The target is the co-chaperone protein p23 from the PACMAD clade of grasses.

Target sequence: MIYAGWLCSPHPSTRWTQHSGFVFIVIEAPAAKDIKCILSPDGHFKFCAMGDDDLSYELDLELFDAINLEESKLTVGPRHITYLIKMADPKWWKRLLKEEGKPPAFLKIDSVSLS

Starting nanobody, numbered sequentially along the chain: QVQLQESGGGLVQAGGSLRLSCAASGRTDSIYYMAWFRQTPGKEREFVAAISLSDGFTLYADSVKGRLTISRGNAKNTVSLQMNVLKPDDTAVYYCAAIDLDGGRLYTYWGQGTQVTVSS

Folding the sequences together gives this model.
């Protein structure tokens, strides 16, 4: 590739899990600054941040279904940004994204563990 | 490596109150949220309430708002669920859960459950 933008890694590693009624999203963005995160009631999720060493992080996702924005919570940590998202209609989501098919490589579902 | 122990379940008449408690032990320093779920036979577990251990943010299922209140307990990594104006529909096994973020991975740990029975 001769264009520098195509050699960049524009999507942070992102993990998710769900339980009845909510989705928990974890974005790996160490030392993220200038964080902009927009979640719309219809499930459009947009994330931008600056990292170390001129890295930038971007996500632009259409979530499976509508969410309750006012009862959802974004938390910024030193290594991770997390979003606890309340579903507008509590049900099991068969995938995180509205679009069918194989999810993007940066997006992984976490397994549930019991001890 | 997280163990959860629920307590406080029992039999109560409709309109009554119960207070459930859950204590987390083991490797608890990365627990983000603790939560309550409930389950009736033949159905999937239903979310009830969650609370952030760091800042106290709470989230409730619509079906329990105004009647059930989750709070952080007196002891570290302990949560409680105050249940008021109980209805027969609240009859279920109540499970405590801990949502742990360790190394960028999300883990959910479950307690054994405590039975709540609301008689009419």
């Amino acid at each position: 590739m001769i264009y520098a933008g195509w050699l960049c890694s524009p999507h942070p590693s992102t993990r998710w899990t769900q339980h009845s009624g909510f989705v928990f999203i974890v974005i790996e963005a160490p030392a993220a600054k200038d964080i902009k995160c927009i979640l719309s009631p219809d499930g459009h999720f947009k994330f931008c941040a600056m990292g170390d060493d001129d890295l930038s992080y971007e996500l632009d996702l259409e979530l499976f279904d509508a969410i309750n924005l006012e009862e959802s919570k974004l938390t910024v940590g030193p290594r991770h940004i997390t979003y606890l998202i309340k579903m507008a209609d509590p049900k099991w989501w068969k995938r995180l994204l509205k679009e069918e098919g194989k999810p993007p490589a940066f997006l992984k579902i976490d397994s549930v563990s019991l001890s | 490596q997280v163990q959860l122990q629920e307590s406080g379940g029992g039999l109560v008449q409709a309109g009554g109150s119960l207070r459930l408690s859950c204590a987390a032990s083991g490797r608890t320093d990365s627990i983000y949220y603790m939560a309550w779920f409930r389950q009736t036979p033949g159905k999937e577990r239903e979310f009830v309430a969650a609370i952030s251990l760091s800042d106290g943010f709470t989230l409730y299922a619509d079906s329990v708002k105004g009647r059930l209140t989750i709070s952080r307990g007196n002891a570290k990594n302990t949560v409680s669920l105050q249940m008021n104006v109980l209805k027969p529909d609240d009859t279920a096994v109540y499970y405590c859960a801990a949502i742990d973020l360790d190394g960028g991975r999300l883990y959910t740990y479950w307690g054994q459950g405590t039975q709540v029975t609301v008689s009419s």

All structures and effects on binding described here come from computation, not experiment.

The Y32E mutant is predicted to bind more tightly than the starting design. The binder's Tyr32, in CDR1, rests against target Phe24 and Thr82, whereas glutamate only grazes Phe24. Reduced contact does not explain the gain, but the ring appears dispensable. This mutant becomes the parent.

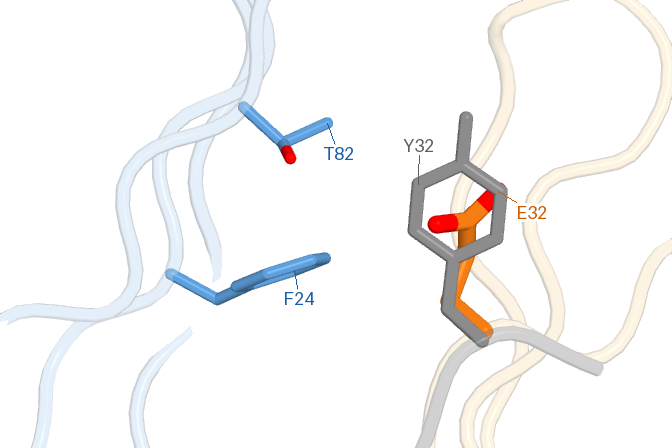
Y32E beside target Phe24 and Thr82, with the old side chain gray, the new one orange and target residues blue. Only one of the repeated predictions is pictured each time, with dashes for its possible hydrogen bonds; the text goes by what most predictions agree on, which may be fewer bonds.

R105M+Y107F, in CDR3, badly underperforms the parent in silico. Methionine gives up arginine's contact with the like-charged target Arg15 and lies against Asp110. Phenylalanine sits on target His19 and Phe24, where tyrosine met Val112 and Leu114. Binder Ile99 and Trp110 also lose packing, suggesting a rearranged loop, though either edit could be responsible.

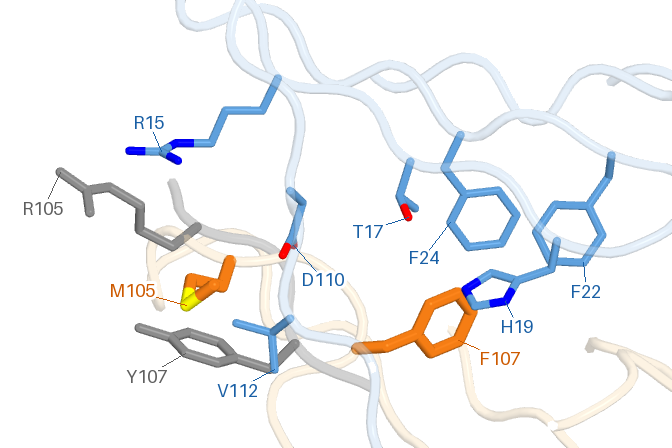
R105M+Y107F with target Arg15, His19, Phe24, Asp110 and Val112.

Y33V leaves predicted binding about the same. Valine at this CDR1 position keeps tyrosine's contact with target Phe24 but not with Leu84. Binder Leu101 also leaves target Val26, while new hydrogen bonds to target His80 and Thr75 may compensate. The parent stays.

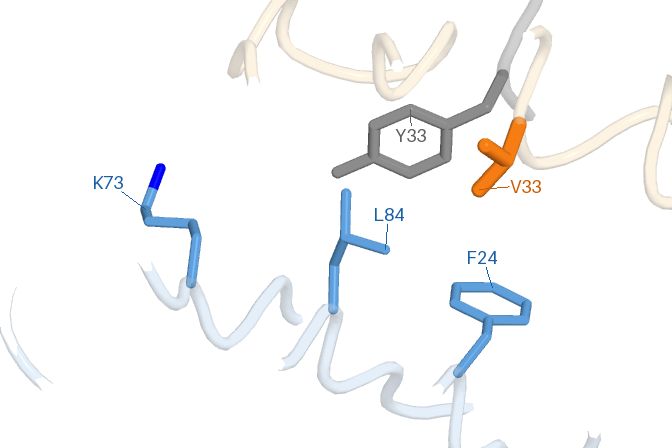
Y33V with target Phe24, Lys73 and Leu84.

With L59I, predicted binding is much weaker. The binder's Leu59, in CDR2, touches target Phe22, Glu71, Leu84 and Lys86, and isoleucine retains only Lys86. The two are equally large and hydrophobic, so branching nearer the backbone probably spoils the fit.

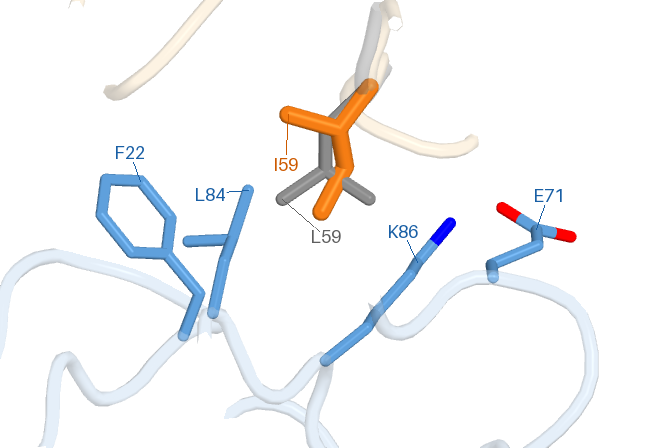
L59I with target Phe22, Glu71, Leu84 and Lys86.

L101R falls far behind the parent in silico. Leucine in CDR3 nestles against target Val26 and His80, but with arginine the complex cannot be placed reliably. A long, charged side chain likely suits this partly nonpolar patch poorly.

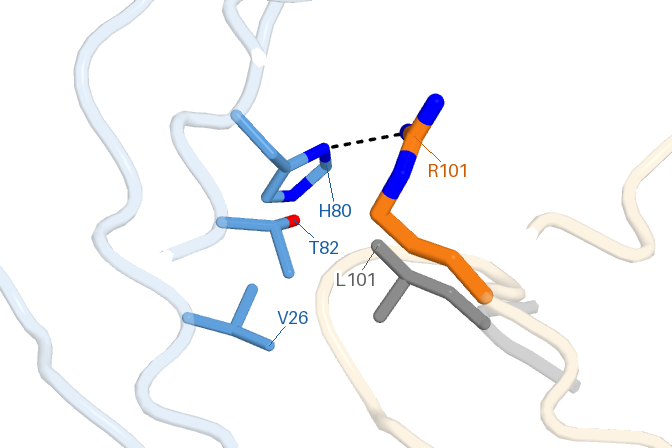
L101R with target Val26, His80 and Thr82.

F57S is predicted to bind far more weakly. The binder's CDR2 phenylalanine covers target Lys73 and Leu84, and the serine mutant has no dependable binding mode. Serine is presumably too small and polar to shield leucine or the hydrocarbon stem of lysine.

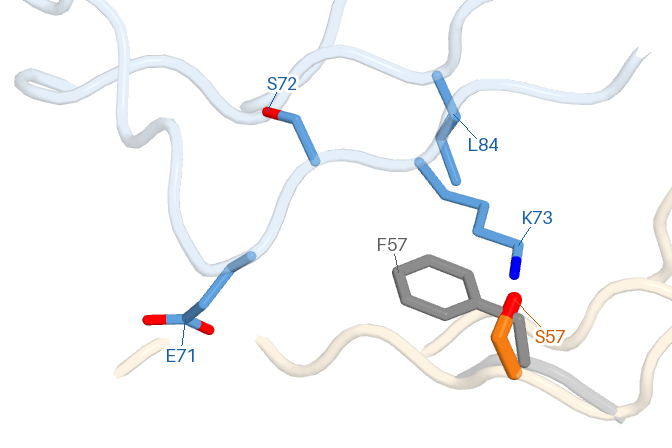
F57S, laid onto the parent's pose, with target Glu71, Ser72, Lys73 and Leu84.

For D55K, computed binding weakens sharply. Aspartate in CDR2 forms a salt bridge with target Lys73, whereas lysine rests on Thr75, and binder Phe57 slips off target Leu84. A new hydrogen bond from binder Tyr33 to target Thr75 apparently cannot make up for reversing the charge near Lys73.

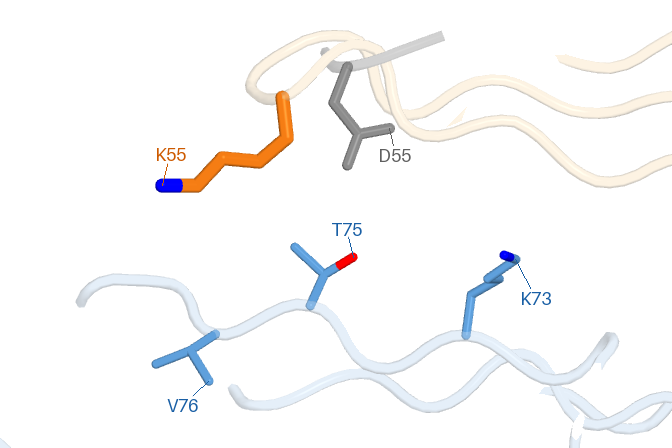
D55K with target Lys73, Thr75 and Val76.

D29Y+S52L outperforms the parent in silico. Neither residue at CDR1 position 29 makes a lasting target contact. In CDR2, leucine reaches target Lys73, where serine had no stable partner, although binder Phe57 and Leu106 lose target Leu84 and Trp16, respectively. Covering the lysine stem may help, but the edits are not tested separately. Both pass into the new parent.

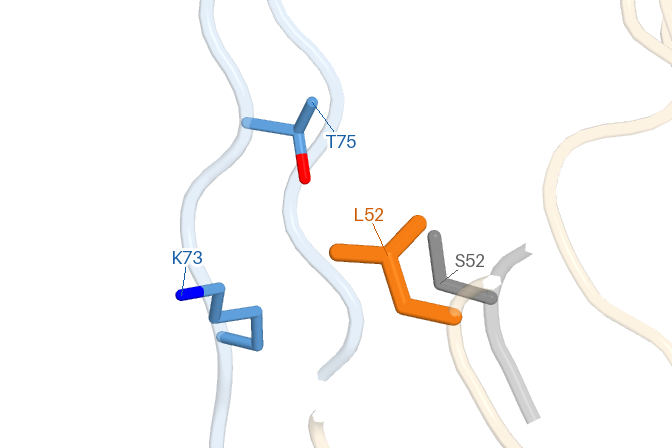
S52L with target Lys73 and Thr75.

R105Y+T108D is predicted to bind much more weakly, and its placement is uncertain. In the parent, binder Arg105 forms a salt bridge with target Asp110, while Thr108 hydrogen-bonds to target His19 and pairs backbone to backbone with Val112 and Leu114. Losing the positive charge, adding a negative one, or both could unsettle CDR3.

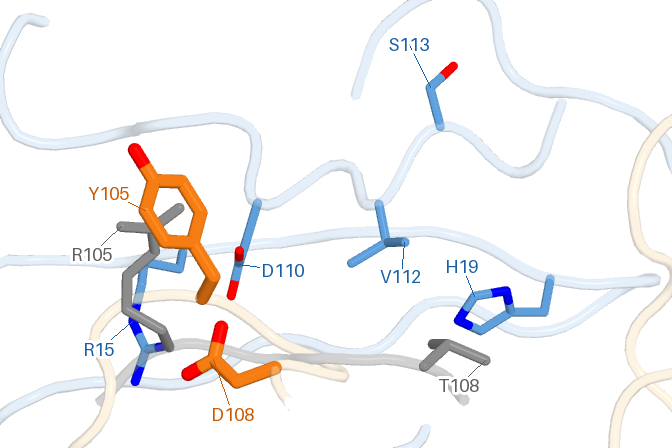
R105Y+T108D with target Arg15, His19, Asp110, Val112 and Ser113.

R105H+T108S also underperforms by a wide margin in silico. Histidine offers target Asp110 a hydrogen bond in place of the salt bridge, and serine keeps none of threonine's contacts despite retaining a hydroxyl. The binder shifts, and its framework loses contacts with target Ser20, Phe22 and Trp92. Even fairly mild edits seem disruptive here when combined.

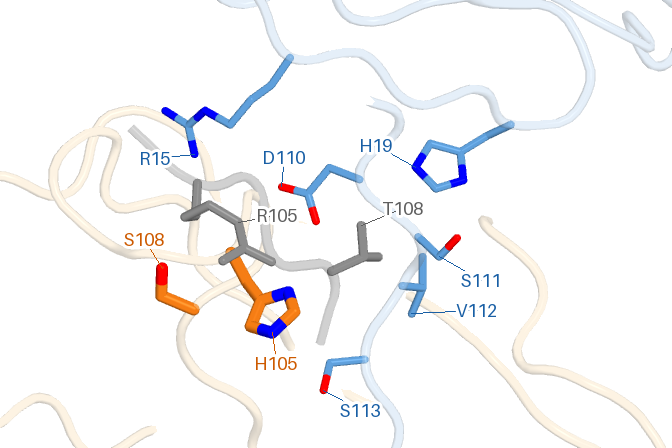
R105H+T108S with target Arg15, His19, Asp110, Val112 and Ser113.

G104Y+R105K greatly weakens predicted binding. The binder's Gly104 only brushes target Arg15, Val26, His80 and Asp110, while tyrosine makes a backbone hydrogen bond to Arg15. Lysine preserves the charge at 105 but touches target Asp110 without a salt bridge. Binder Phe47 and Ile99 also lose packing, and the two edits' effects cannot be separated.

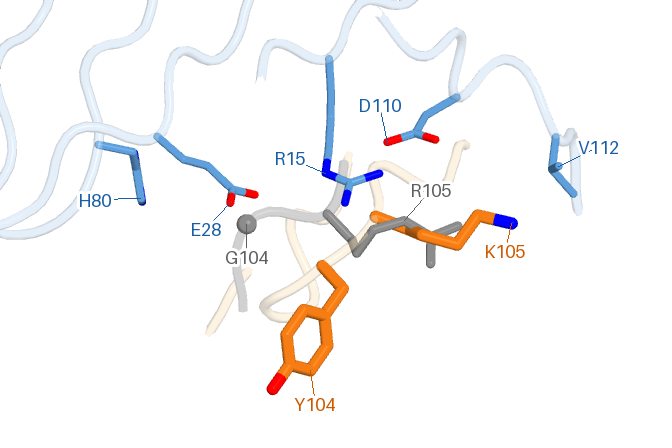
G104Y+R105K with target Arg15, Glu28, His80 and Asp110.

G104S alone is predicted to bind far more weakly. Serine gains the backbone hydrogen bond to target Arg15, but binder Leu59, Ile99 and Thr108 lose interactions with target Glu71, Phe22 and His19, respectively, despite new packing elsewhere. Such scattered changes suggest that glycine matters for the shape of CDR3.

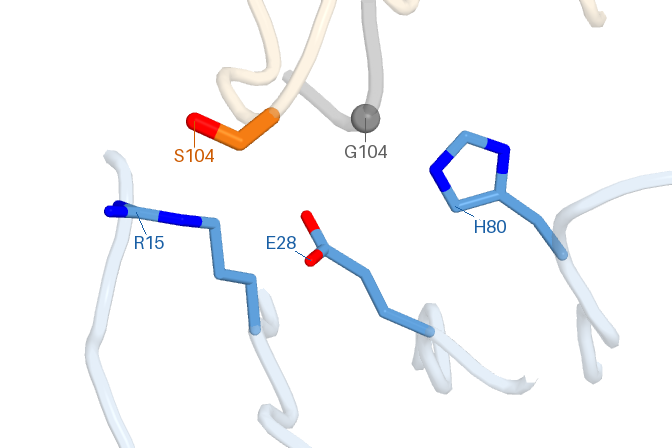
G104S with target Arg15, Glu28 and His80.

In silico, L106V+T108Y performs far below the parent. Valine keeps leucine's contacts with target Thr17, Phe24, Val26 and Asp110. Tyrosine lies against target Thr17, His19 and Val112 but lacks threonine's hydrogen bond and backbone pairing. Binder Trp110 gains contacts along target Val112 to Leu114, while other framework contacts vanish. The lost hydrogen bonds are a plausible cause, though valine may contribute.

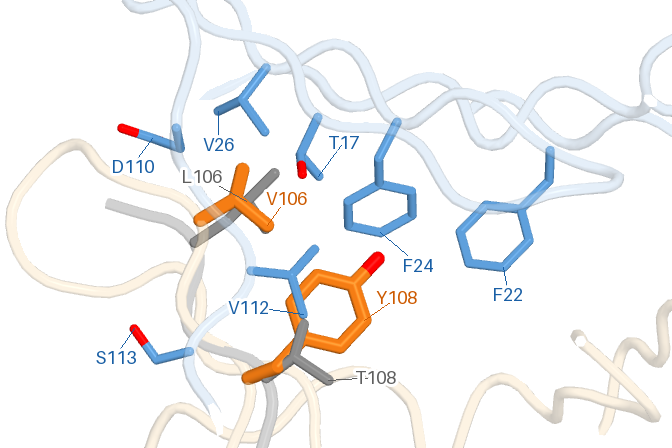
L106V+T108Y with target Thr17, Phe24, Val26, Asp110 and Val112.

The G104H mutant has much weaker predicted binding. Histidine only skims target Arg15 and Asp110, while binder Phe47, Leu59 and Ile99 come away from target Ser20, Glu71 and Phe22, respectively. The added side chain seems to disturb the fit without finding a partner.

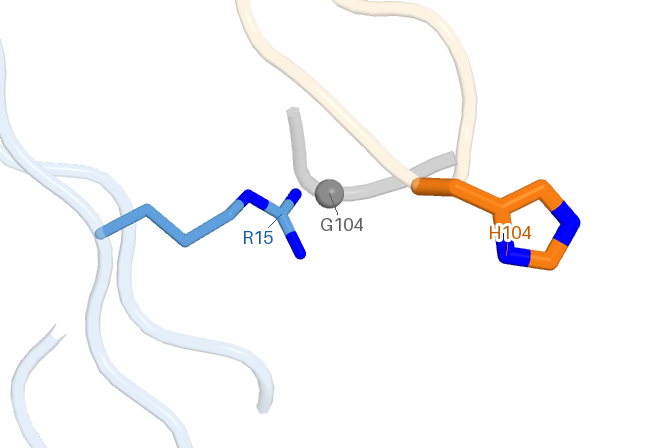
G104H near target Arg15, with the parent laid onto the new pose.

G104V likewise underperforms heavily in silico. Valine's backbone hydrogen-bonds to target Arg15, but neighbouring binder Arg105 loses its contact with that residue. Small polar, aromatic and branched replacements all fare poorly, so the loop may need glycine's backbone freedom or its lack of bulk.

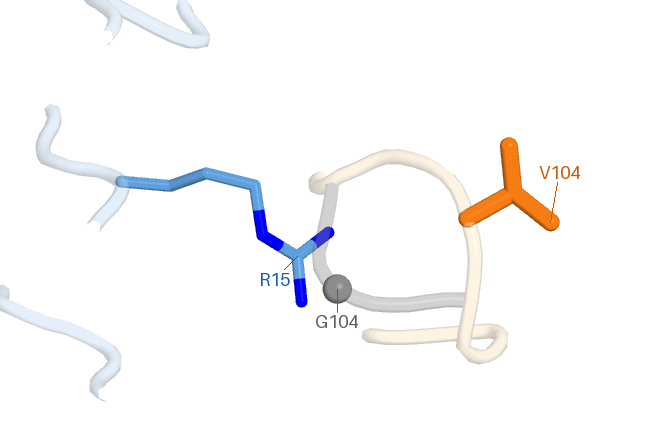
G104V near target Arg15, with the parent laid onto the new pose.

Y33I is predicted to bind more tightly and becomes the parent. Isoleucine holds both target Phe24 and Leu84, as tyrosine does, whereas the shorter valine missed Leu84 in an earlier parent. Binder Glu32, Leu52 and Phe57 gain packing on target Phe24, Leu84 and Glu71, respectively, though some contacts elsewhere are lost. A compact side chain with enough reach may let its neighbours settle closer.

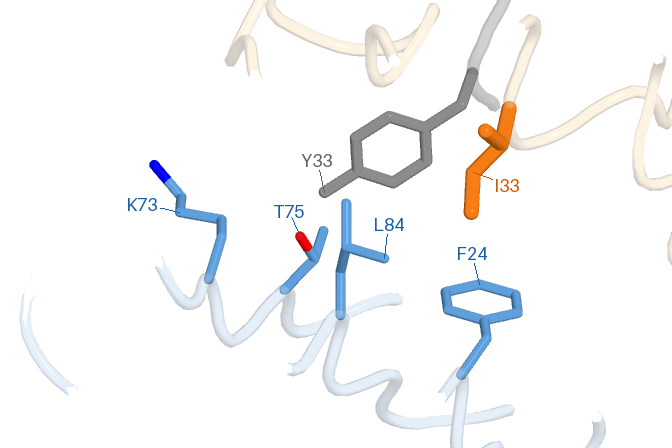
Y33I with target Phe24, Lys73, Thr75 and Leu84.

F57L+L106V brings a large drop in predicted binding, with no trustworthy pose. In the parent, binder Phe57 spans target Glu71 to Lys73 and Leu84, while Leu106 contacts target Trp16, Thr17, Phe24, Val26 and Asp110. Both edits stay hydrophobic but shrink, and either could leave a gap.

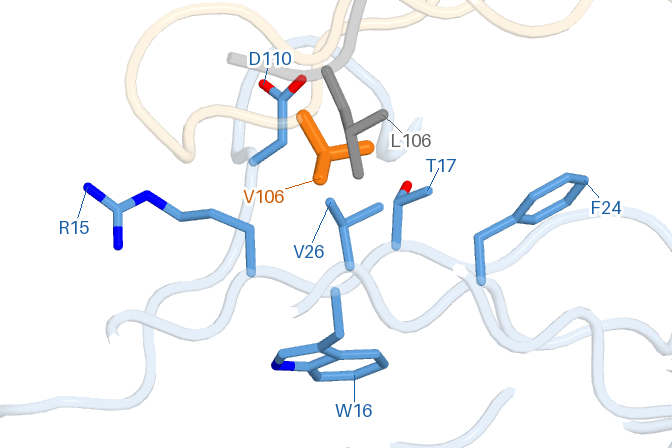
L106V with target Arg15, Trp16, Thr17, Phe24, Val26 and Asp110.

F57R+Y109R is predicted to bind much more weakly and cannot be positioned with confidence. One arginine replaces the ring beside the positively charged target Lys73, and the other removes a CDR3 tyrosine resting on target Leu114. Lost packing and charge repulsion are both plausible, but neither edit is isolated.

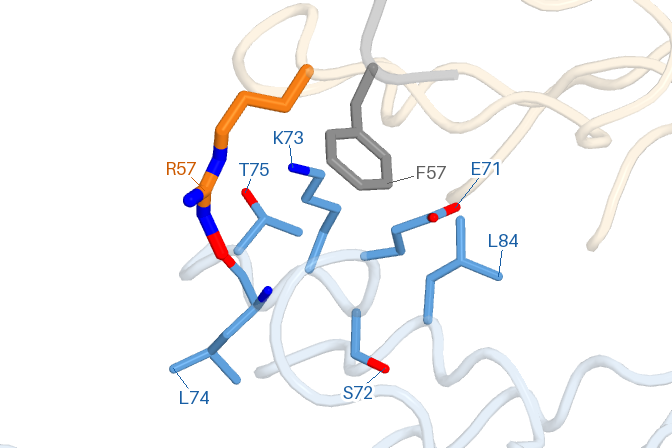
F57R with target Glu71, Ser72, Lys73, Thr75 and Leu84.

The best design carries D29Y+Y32E+Y33I+S52L. It far outperforms the starting nanobody in silico, and its interface is modelled with confidence.

Final sequence: QVQLQESGGGLVQAGGSLRLSCAASGRTYSIEIMAWFRQTPGKEREFVAAILLSDGFTLYADSVKGRLTISRGNAKNTVSLQMNVLKPDDTAVYYCAAIDLDGGRLYTYWGQGTQVTVSS

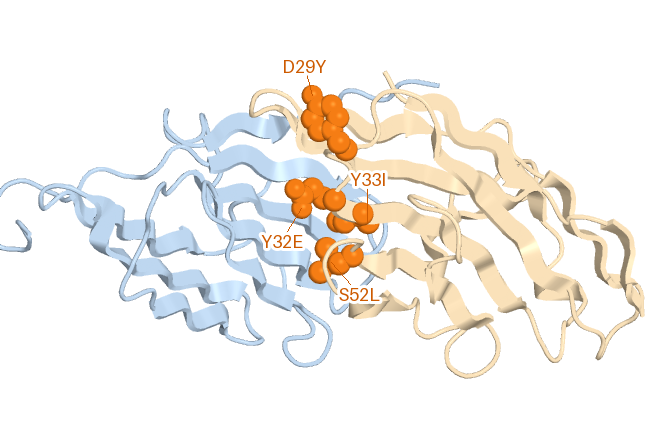
The final complex, with the target pale blue, the binder pale orange and side chains that differ from the start as orange spheres.

The predictions favor well-fitted hydrophobic side chains over the target's strands, especially at Phe22, Phe24, Val26 and Leu84. On the binder, that means isoleucine at 33, an aromatic ring at 57 and leucine at 59 and 101. Leu52 and Leu106 also cover this face, though neither is tested alone. Binder position 32 does better with glutamate than tyrosine.

Around that core, the predictions favor complementary polar groups. Binder Asp55 pairs with target Lys73, and the unedited framework residues Asp62 and Lys65 pair with target Lys86 and Glu71. In CDR3, they favor keeping Gly104, along with Arg105 facing target Asp110 and Thr108 bonding to target His19, Val112 and Leu114, although the evidence for 105 and 108 comes only from paired edits.

The changes to avoid on the binder are a side chain at 104, a positive charge at 55 or 101, loss of the ring at 57 and isoleucine at 59.